# Redesigning a minibinder against a ureidoglycine aminohydrolase cupin domain

The target is an (S)-ureidoglycine aminohydrolase cupin domain-containing protein from Pseudomonadota.

Target sequence: MKTRIWSGASSAPPLPIAETNASKNEDQTMTITAFGKYTAPKSTPITADLDGWKPVAGTPSMKTWIENKTADGKFLTGFWEAMPGTYHVTYKADELIHLFEGKVTLTEDGTGKTAQFSAGDSFQIDAGFVGTWKTEERIRKIFAIRIA

Starting minibinder: SEFEALLAEALRRVRRARRSSDSPNARAMLSEIEEKLEAIAAGSDGAEELLDEIWDRLLLLAYGSPDEEIPELIALVIRMRKEARRRRERRRAQ

Predicted structure:
């Protein structure tokens, strides 16, 4: 079975002004999740290769940090790292990517068309992409995936 | 208790899913999930954190797999996580 994996590792009297503001803000629930810096993700990474990512050249490896997930589980965000090497991949969801570091060459099966991205680039891979992900230089990225 | 019943069912299902999987990557991830569930069963601290880690892995598997066990495991983990939080909040209120 060939499964497509997103690259995810590649949701009254007035109170004293100073006391009131600090105390009430600390007690409030927030709908904001901070991931911190990509160089030191706070969560424990998933180090297994994602299902549907098959090594085809070199000795590639990856780490996935899921930093947030929505309550329905359909929107995943986090950090990902990949070491040099090549995977064959099938994408079953749309993925928005920004590269902090590294270089990747994507080659589409059938057409042989290639795209190259490096540090500072942003791109999206749509569901239905089938091809190779060649990590040419260690990648560190942020990702967002919507699952149908 | 409800938590222990949910945990036993989750262990049974993850073991079945691992045995039936044809994917080495999926089997490796299911083995990680099994280890974490076993740690919870053994009374390890941080059950809520372990359940979050299990949930993340199940979501990654659900993306790539038609295996019917994965959605059932996700539902069990969500219920266990809610129960673990409720127990923690009761302890803080005492």
């Amino acid at each position: 079975m060939k499964t497509r994996i997103w690259s995810g590792a590649s949701s009254a009297p007035p109170l004293p002004i100073a006391e009131t503001n600090a105390s009430k803000n600390e007690d409030q629930t927030m709908t904001i999740t901070a991931f911190g810096k990509y160089t030191a993700p706070k969560s424990t990474p998933i180090t297994a290769d994602l299902d549907g990512w098959k090594p085809v050249a070199g000795t590639p490896s990856m780490k996935t940090w899921i930093e947030n997930k929505t309550a329905d589980g359909k929107f995943l965000t986090g950090f990902w790292e990949a070491m040099p090497g090549t995977y064959h991949v099938t994408y079953k969801a749309d993925e928005l990517i920004h590269l902090f570091e590294g270089k990747v060459t994507l080659t589409e099966d059938g057409t042989g068309k290639t795209a190259q991205f490096s540090a500072g680039d942003s791109f999206q891979i749509d569901a239905g992409f089938v091809g190779t992900w060649k990590t040419e230089e260690r990648i560190r990225k942020i990702f967002a995936i919507r699952i149908a | 208790s409800e938590f222990e019943a949910l945990l036993a069912e989750a262990l049974r299902r993850v073991r079945r899913a691992r045995r039936s999987s044809d994917s080495p990557n999926a089997r490796a991830m299911l083995s990680e999930i099994e280890e974490k569930l076993e740690a919870i069963a053994a009374g390890s601290d941080g059950a809520e954190e372990l359940l979050d880690e299990i949930w993340d892995r199940l979501l990654l598997l659900a993306y790539g797999s038609p295996d019917e066990e994965i959605p059932e495991l996700i539902a069990l983990v969500i219920r266990m996580r809610k129960e673990a939080r409720r127990r923690r909040e009761r302890r803080r209120a005492q």

All structures and binding outcomes here come from computer prediction, not from measurement.

## Round 1: A26I and P66K

The starting design is our first baseline. Its Ala26, in helix 2, grazes the target's Asp51, while Pro66 sits in a loop with no lasting target contact. Grafting A26I and P66K onto the baseline is predicted to loosen its grip.

Ile26 packs against Asp51, Lys66 finds no partner, and the binder shifts. The branched isoleucine may crowd the interface, but either replacement could be responsible. Neither is kept.

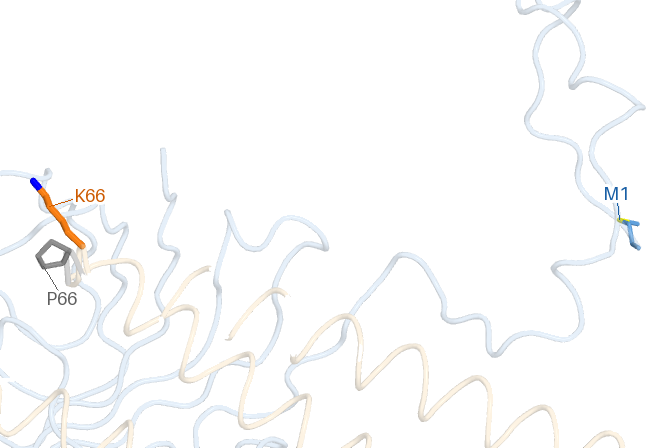
P66K near the target's Met1, with the old side chain in gray, the new one in orange and the target in blue. Dashes in these pictures mark polar contacts in a single prediction; the text follows the consensus of the predictions, so the two can differ.

## Round 2: D56M

The binder's Asp56, in helix 3, packs against the target's Ile66 and forms a salt bridge with its Lys69. Relative to the baseline, D56M probably binds worse in the model.

Methionine still meets Ile66 but cannot pair with a charge, and the binder's Asp52 loses its own bridge to Lys69. New packing between binder Tyr63 and target Ile147 apparently cannot compensate. Asp56 stays.

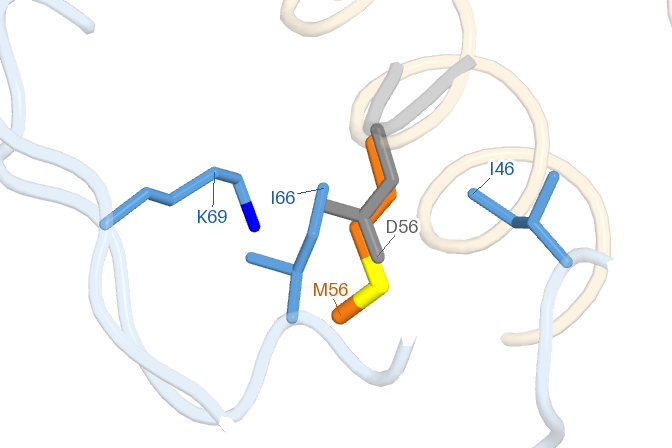
D56M beside the target's Ile46, Ile66 and Lys69.

## Round 3: E32R

Glu32, in the binder's helix 2, only brushes the target's Ala48. With E32R, predicted binding weakens.

Arginine makes no stable contact with the target. The charge is reversed, but the contacts do not show why that should matter. We keep Glu32.

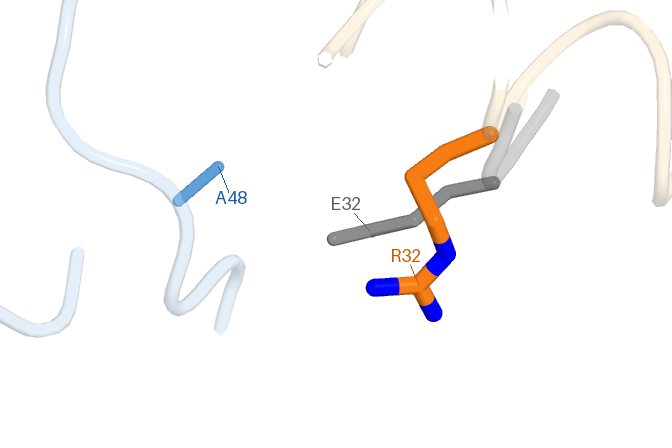
E32R near the target's Ala48.

## Round 4: D56A

This replacement shortens the binder's Asp56, the partner of target Ile66 and Lys69, to a methyl group. Grafting D56A onto the baseline loosens its modelled grip.

Alanine packs against both residues but forms no salt bridge. The binder shifts, picking up hydrogen bonds to the target's Thr44 and Pro45 backbone, while its Leu60 trades target Leu50 for Leu76. Both a long and a short neutral side chain fall behind here, suggesting that the negative charge matters. Asp56 remains.

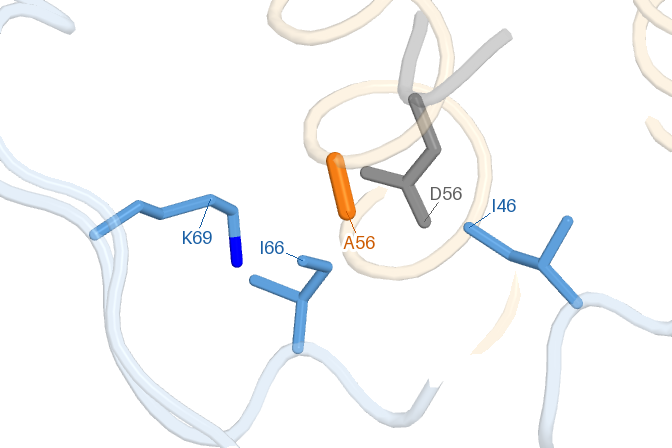
D56A with the target's Ile46, Ile66 and Lys69.

## Round 5: R57E

The binder's Arg57, in helix 3, lies against Ile46 in a target loop. Relative to the baseline, R57E is predicted to bind far worse.

The model can no longer place the binder reliably, so there are no new contacts to read. Glutamate may be too short to cover Ile46, or its charge may suit this acidic loop poorly. Arg57 is retained.

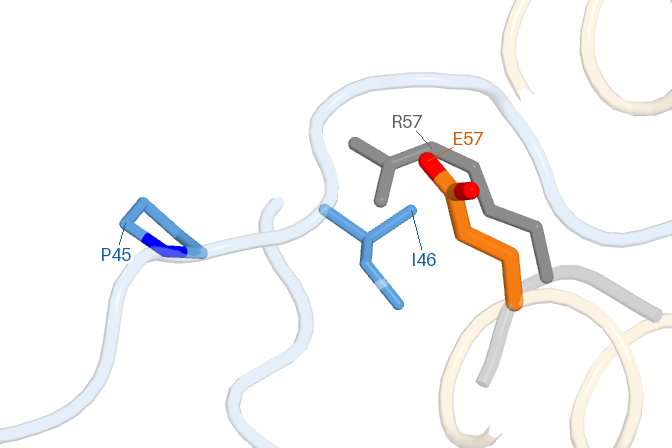
R57E beside the target's Pro45 and Ile46.

## Round 6: N25D and Y63F

Asn25, in the binder's helix 2, packs against the target's Asp49 and Leu50 and hydrogen-bonds to the backbone of Leu50 and Trp53. Tyr63, in helix 3, rests on the target's Ala93. With N25D and Y63F, computed binding weakens.

The binder shifts, and Phe63 packs against the target's Trp53, Tyr91, Ala93 and Ile145, with a backbone hydrogen bond to Lys92. Asp25, however, loses asparagine's hydrogen bonds and brings a negative charge close to Asp49. That looks like the cost, though the pair cannot be separated. Both are dropped.

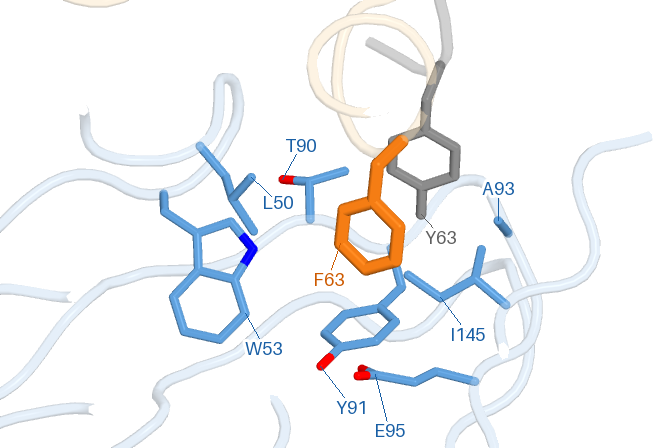
Y63F among target residues including Trp53, Tyr91, Ala93 and Ile145.

## Round 7: A47V

Ala47, in the binder's helix 3, has no regular contact with the target. Grafting A47V onto the baseline improves its predicted grip.

Valine makes no regular contact either, but the binder settles differently and its Tyr63 gains packing against the target's Leu76 and Ile147. The effect is presumably indirect, perhaps through how the helices sit together. A47V joins the baseline.

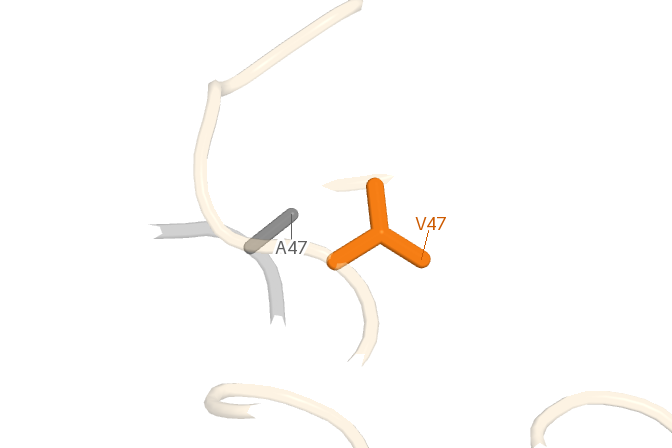
A47V, with no target residue close enough to draw.

## Round 8: S23Y

The binder's Ser23, in a loop, hydrogen-bonds to the target's Asp51. Relative to the baseline, S23Y probably binds far worse, according to the model.

Tyrosine gives up that bond and leans on the target's Lys54. The binder moves and gains some packing along helix 3, but its Asn25 stops packing on target Leu50 and its Tyr63 leaves Leu76 and Ile147. A small polar side chain seems to fit here better than a bulky ring. Ser23 stays.

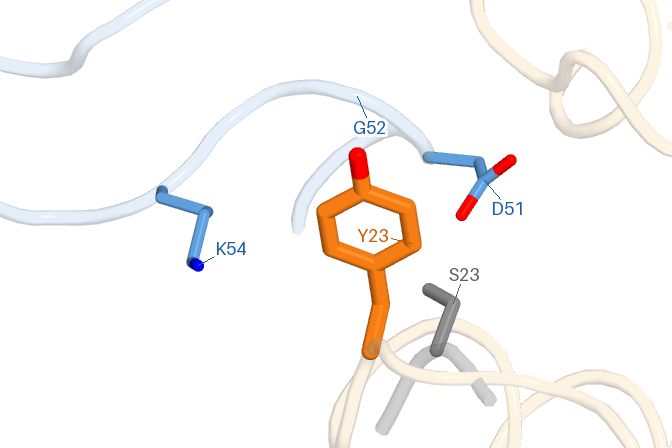
S23Y near the target's Asp51, Gly52 and Lys54.

## Round 9: P66N

Pro66, in the loop after the binder's helix 3, has no settled target partner. With P66N, predicted binding holds roughly steady.

Asparagine only skims the target's Lys92. Proline therefore seems dispensable, although this does not tell us how lysine behaved in round 1. The baseline is unchanged.

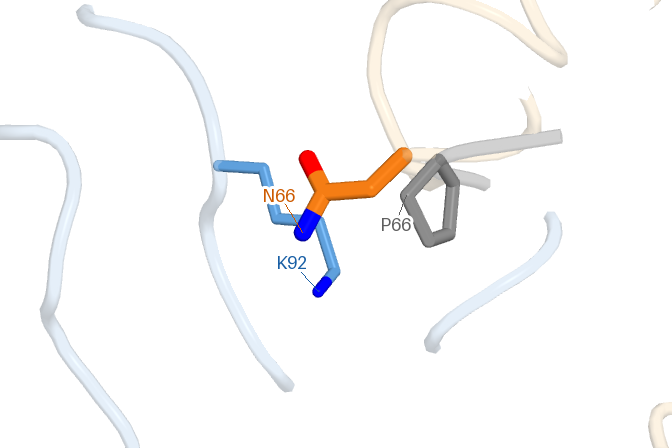
P66N near the target's Lys92.

## Round 10: S65R

Ser65, in the same binder loop, makes glancing contact with the target's Asp51. Grafting S65R onto the baseline leaves its modelled grip about the same.

Arginine could in principle pair with Asp51, but it too only grazes it. The binder shifts and its Leu60 reaches target Leu76, with no evident net benefit. Ser65 is retained.

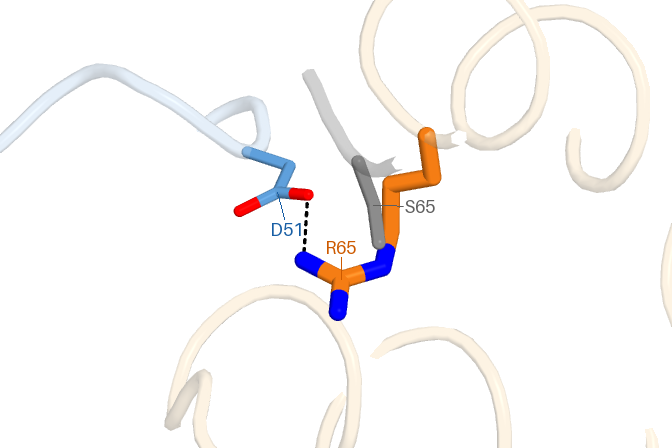
S65R near the target's Asp51.

## Round 11: L60F and E89D

Leu60, in the binder's helix 3, packs against the target's hydrophobic Leu50 and Ile66. Glu89, in helix 4, has no persistent target contact. Relative to the baseline, the design with L60F and E89D is expected to bind worse.

Phe60 meets the target's Ile46, Leu50 and Thr64, while Asp89 remains unengaged. The binder shifts and adds some packing, but its Asn25 loses its hold on Asp49 and Leu50. The ring may be too bulky, though E89D could contribute. Neither carries forward.

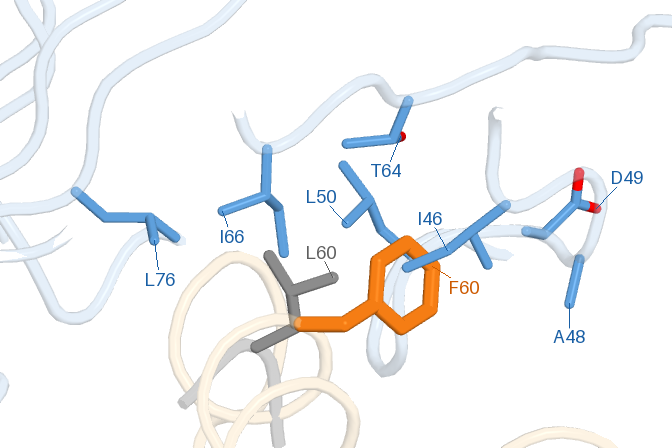
L60F among target residues including Ile46, Leu50, Thr64 and Ile66.

## Round 12: L60Q

Here the binder's Leu60, still against target Leu50 and Ile66, becomes a polar residue of similar size. With L60Q, predicted binding weakens sharply.

No trustworthy bound arrangement emerges. Burying an amide among hydrophobic side chains, with few hydrogen-bond partners, is a likely cause. Together with round 11, this suggests that both greasiness and fit matter, and Leu60 stays.

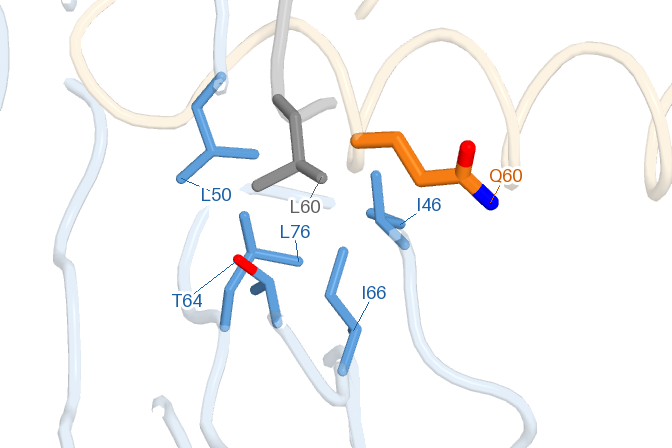
L60Q among target residues including Leu50, Ile66 and Leu76.

## Round 13: E32L

The binder's Glu32, lightly touching target Ala48, now becomes hydrophobic. Grafting E32L onto the baseline greatly loosens its predicted grip.

Leucine finds no stable partner, the binder shifts, and its Tyr63 loses the target's Leu76 and Ile147. Both replacements tried here remove a negative charge, which might support the binder's fold, but the contacts leave so large an effect unexplained. Glu32 remains.

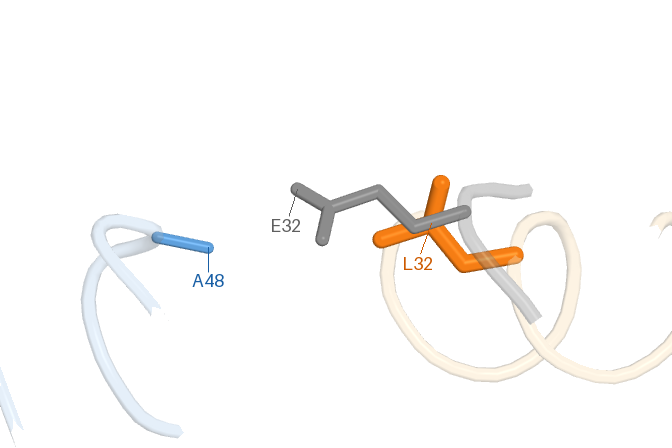
E32L near the target's Ala48.

## Round 14: Y63A and G64A

At the end of the binder's helix 3, Tyr63 now packs against the target's Leu76, Ile145 and Ile147, while Gly64 brushes Asp51 and Lys92. Relative to the baseline, the design with Y63A and G64A probably binds better in the model.

Ala63 keeps Ile147, and Ala64 packs against Asp51. Elsewhere, binder Ala26, Leu59 and Leu60 gain contact with target Asp51, Ile147 and Leu76, respectively. Removing the ring may let the helix sit closer, and alanine favors a helix more than glycine does. The credit cannot be divided, and both enter the baseline.

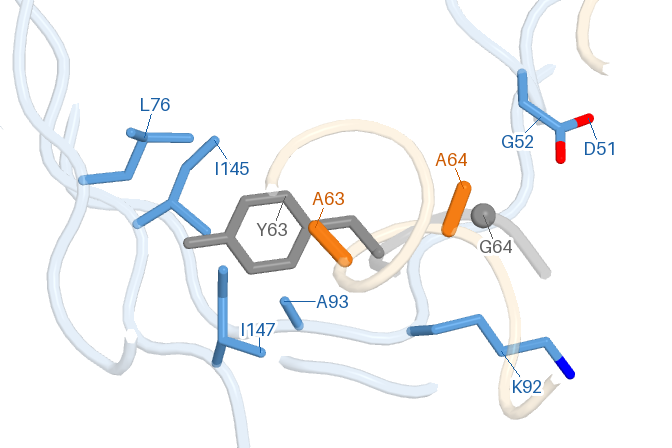
Y63A and G64A near target residues including Asp51, Leu76, Lys92 and Ile147.

## Round 15: W55F

The binder's Trp55, in helix 3, lies against the target's Lys69. With W55F, computed binding improves.

Phenylalanine keeps that contact and adds the target's Gly73. The binder shifts: its Leu61 meets Asp51, and its Ala63 forms backbone hydrogen bonds with Lys92 and Ala93, though Leu59 and Ala63 let go of Ile147. The smaller ring plausibly fits closer to the Gly73 loop. W55F carries forward.

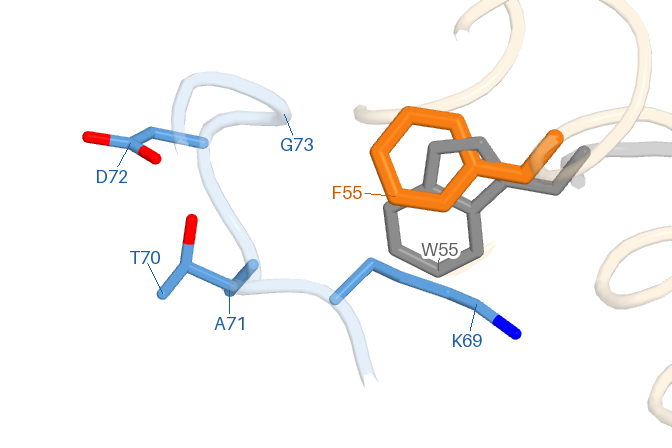
W55F beside the target stretch from Lys69 to Gly73.

## Round 16: L61F

Leu61, in the binder's helix 3, packs against the target's Asp51. Grafting L61F onto the baseline is predicted to loosen its grip.

Phenylalanine still touches Asp51, and binder Leu59 regains target Ile147. However, the binder's Asn25 loses its packing on Asp49 and Leu50 and its hydrogen bond to the Leu50 backbone. As in round 11, a larger ring may be disturbing this anchor. Leu61 stays.

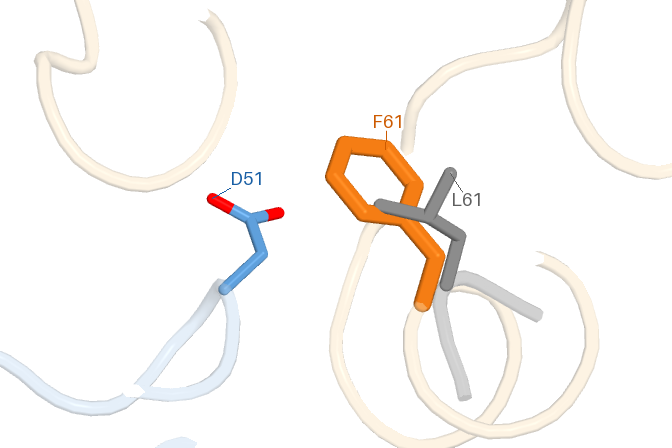
L61F beside the target's Asp51.

## The final design

The best design carries A47V, W55F, Y63A and G64A. It is predicted to bind far better than the starting design, with a confidently modelled interface.

Final sequence: SEFEALLAEALRRVRRARRSSDSPNARAMLSEIEEKLEAIAAGSDGVEELLDEIFDRLLLLAAASPDEEIPELIALVIRMRKEARRRRERRRAQ

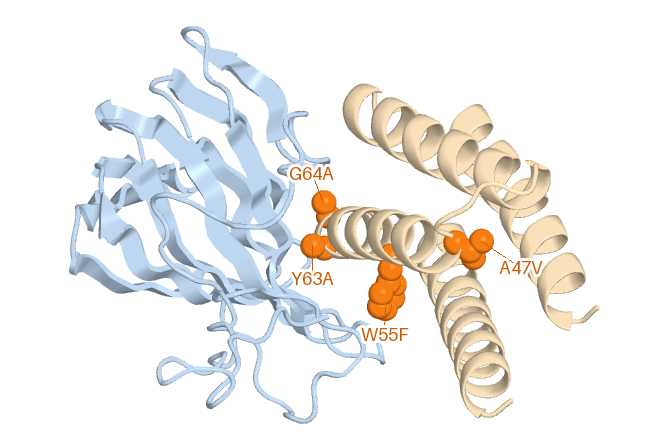
The final complex, with the target in pale blue, the binder in pale orange and the changed side chains as orange spheres.

## What this target wants

The predictions favor a helix with leucines at binder positions 59 and 60, covering the target's hydrophobic patch of Leu50, Ile66 and Leu76. Beside them, binder Asp52 and Asp56 pair with target Lys69, Phe55 lies against Lys69 and Gly73, and Arg57 covers Ile46.

The target's loop around Asp51 appears to prefer compact polar partners: Ser23 for its carboxylate and Asn25 for the nearby backbone. Alanines at binder positions 63 and 64 do well together, with the helix end bonding to the backbone of target Lys92 and Ala93. Val47 and Glu32 are favored despite little or no direct contact, while loop positions 65 and 66 tolerate some change.

The predictions argue against neutralizing binder position 56, making 57 acidic, making 60 polar, or placing aromatic rings at 23 or 61. An acid at 25 and a ring at 60 are also suspect, though each was tried only in a pair. Extra packing does not appear worth disturbing the Asn25 anchor or the salt bridges to the target's Lys69.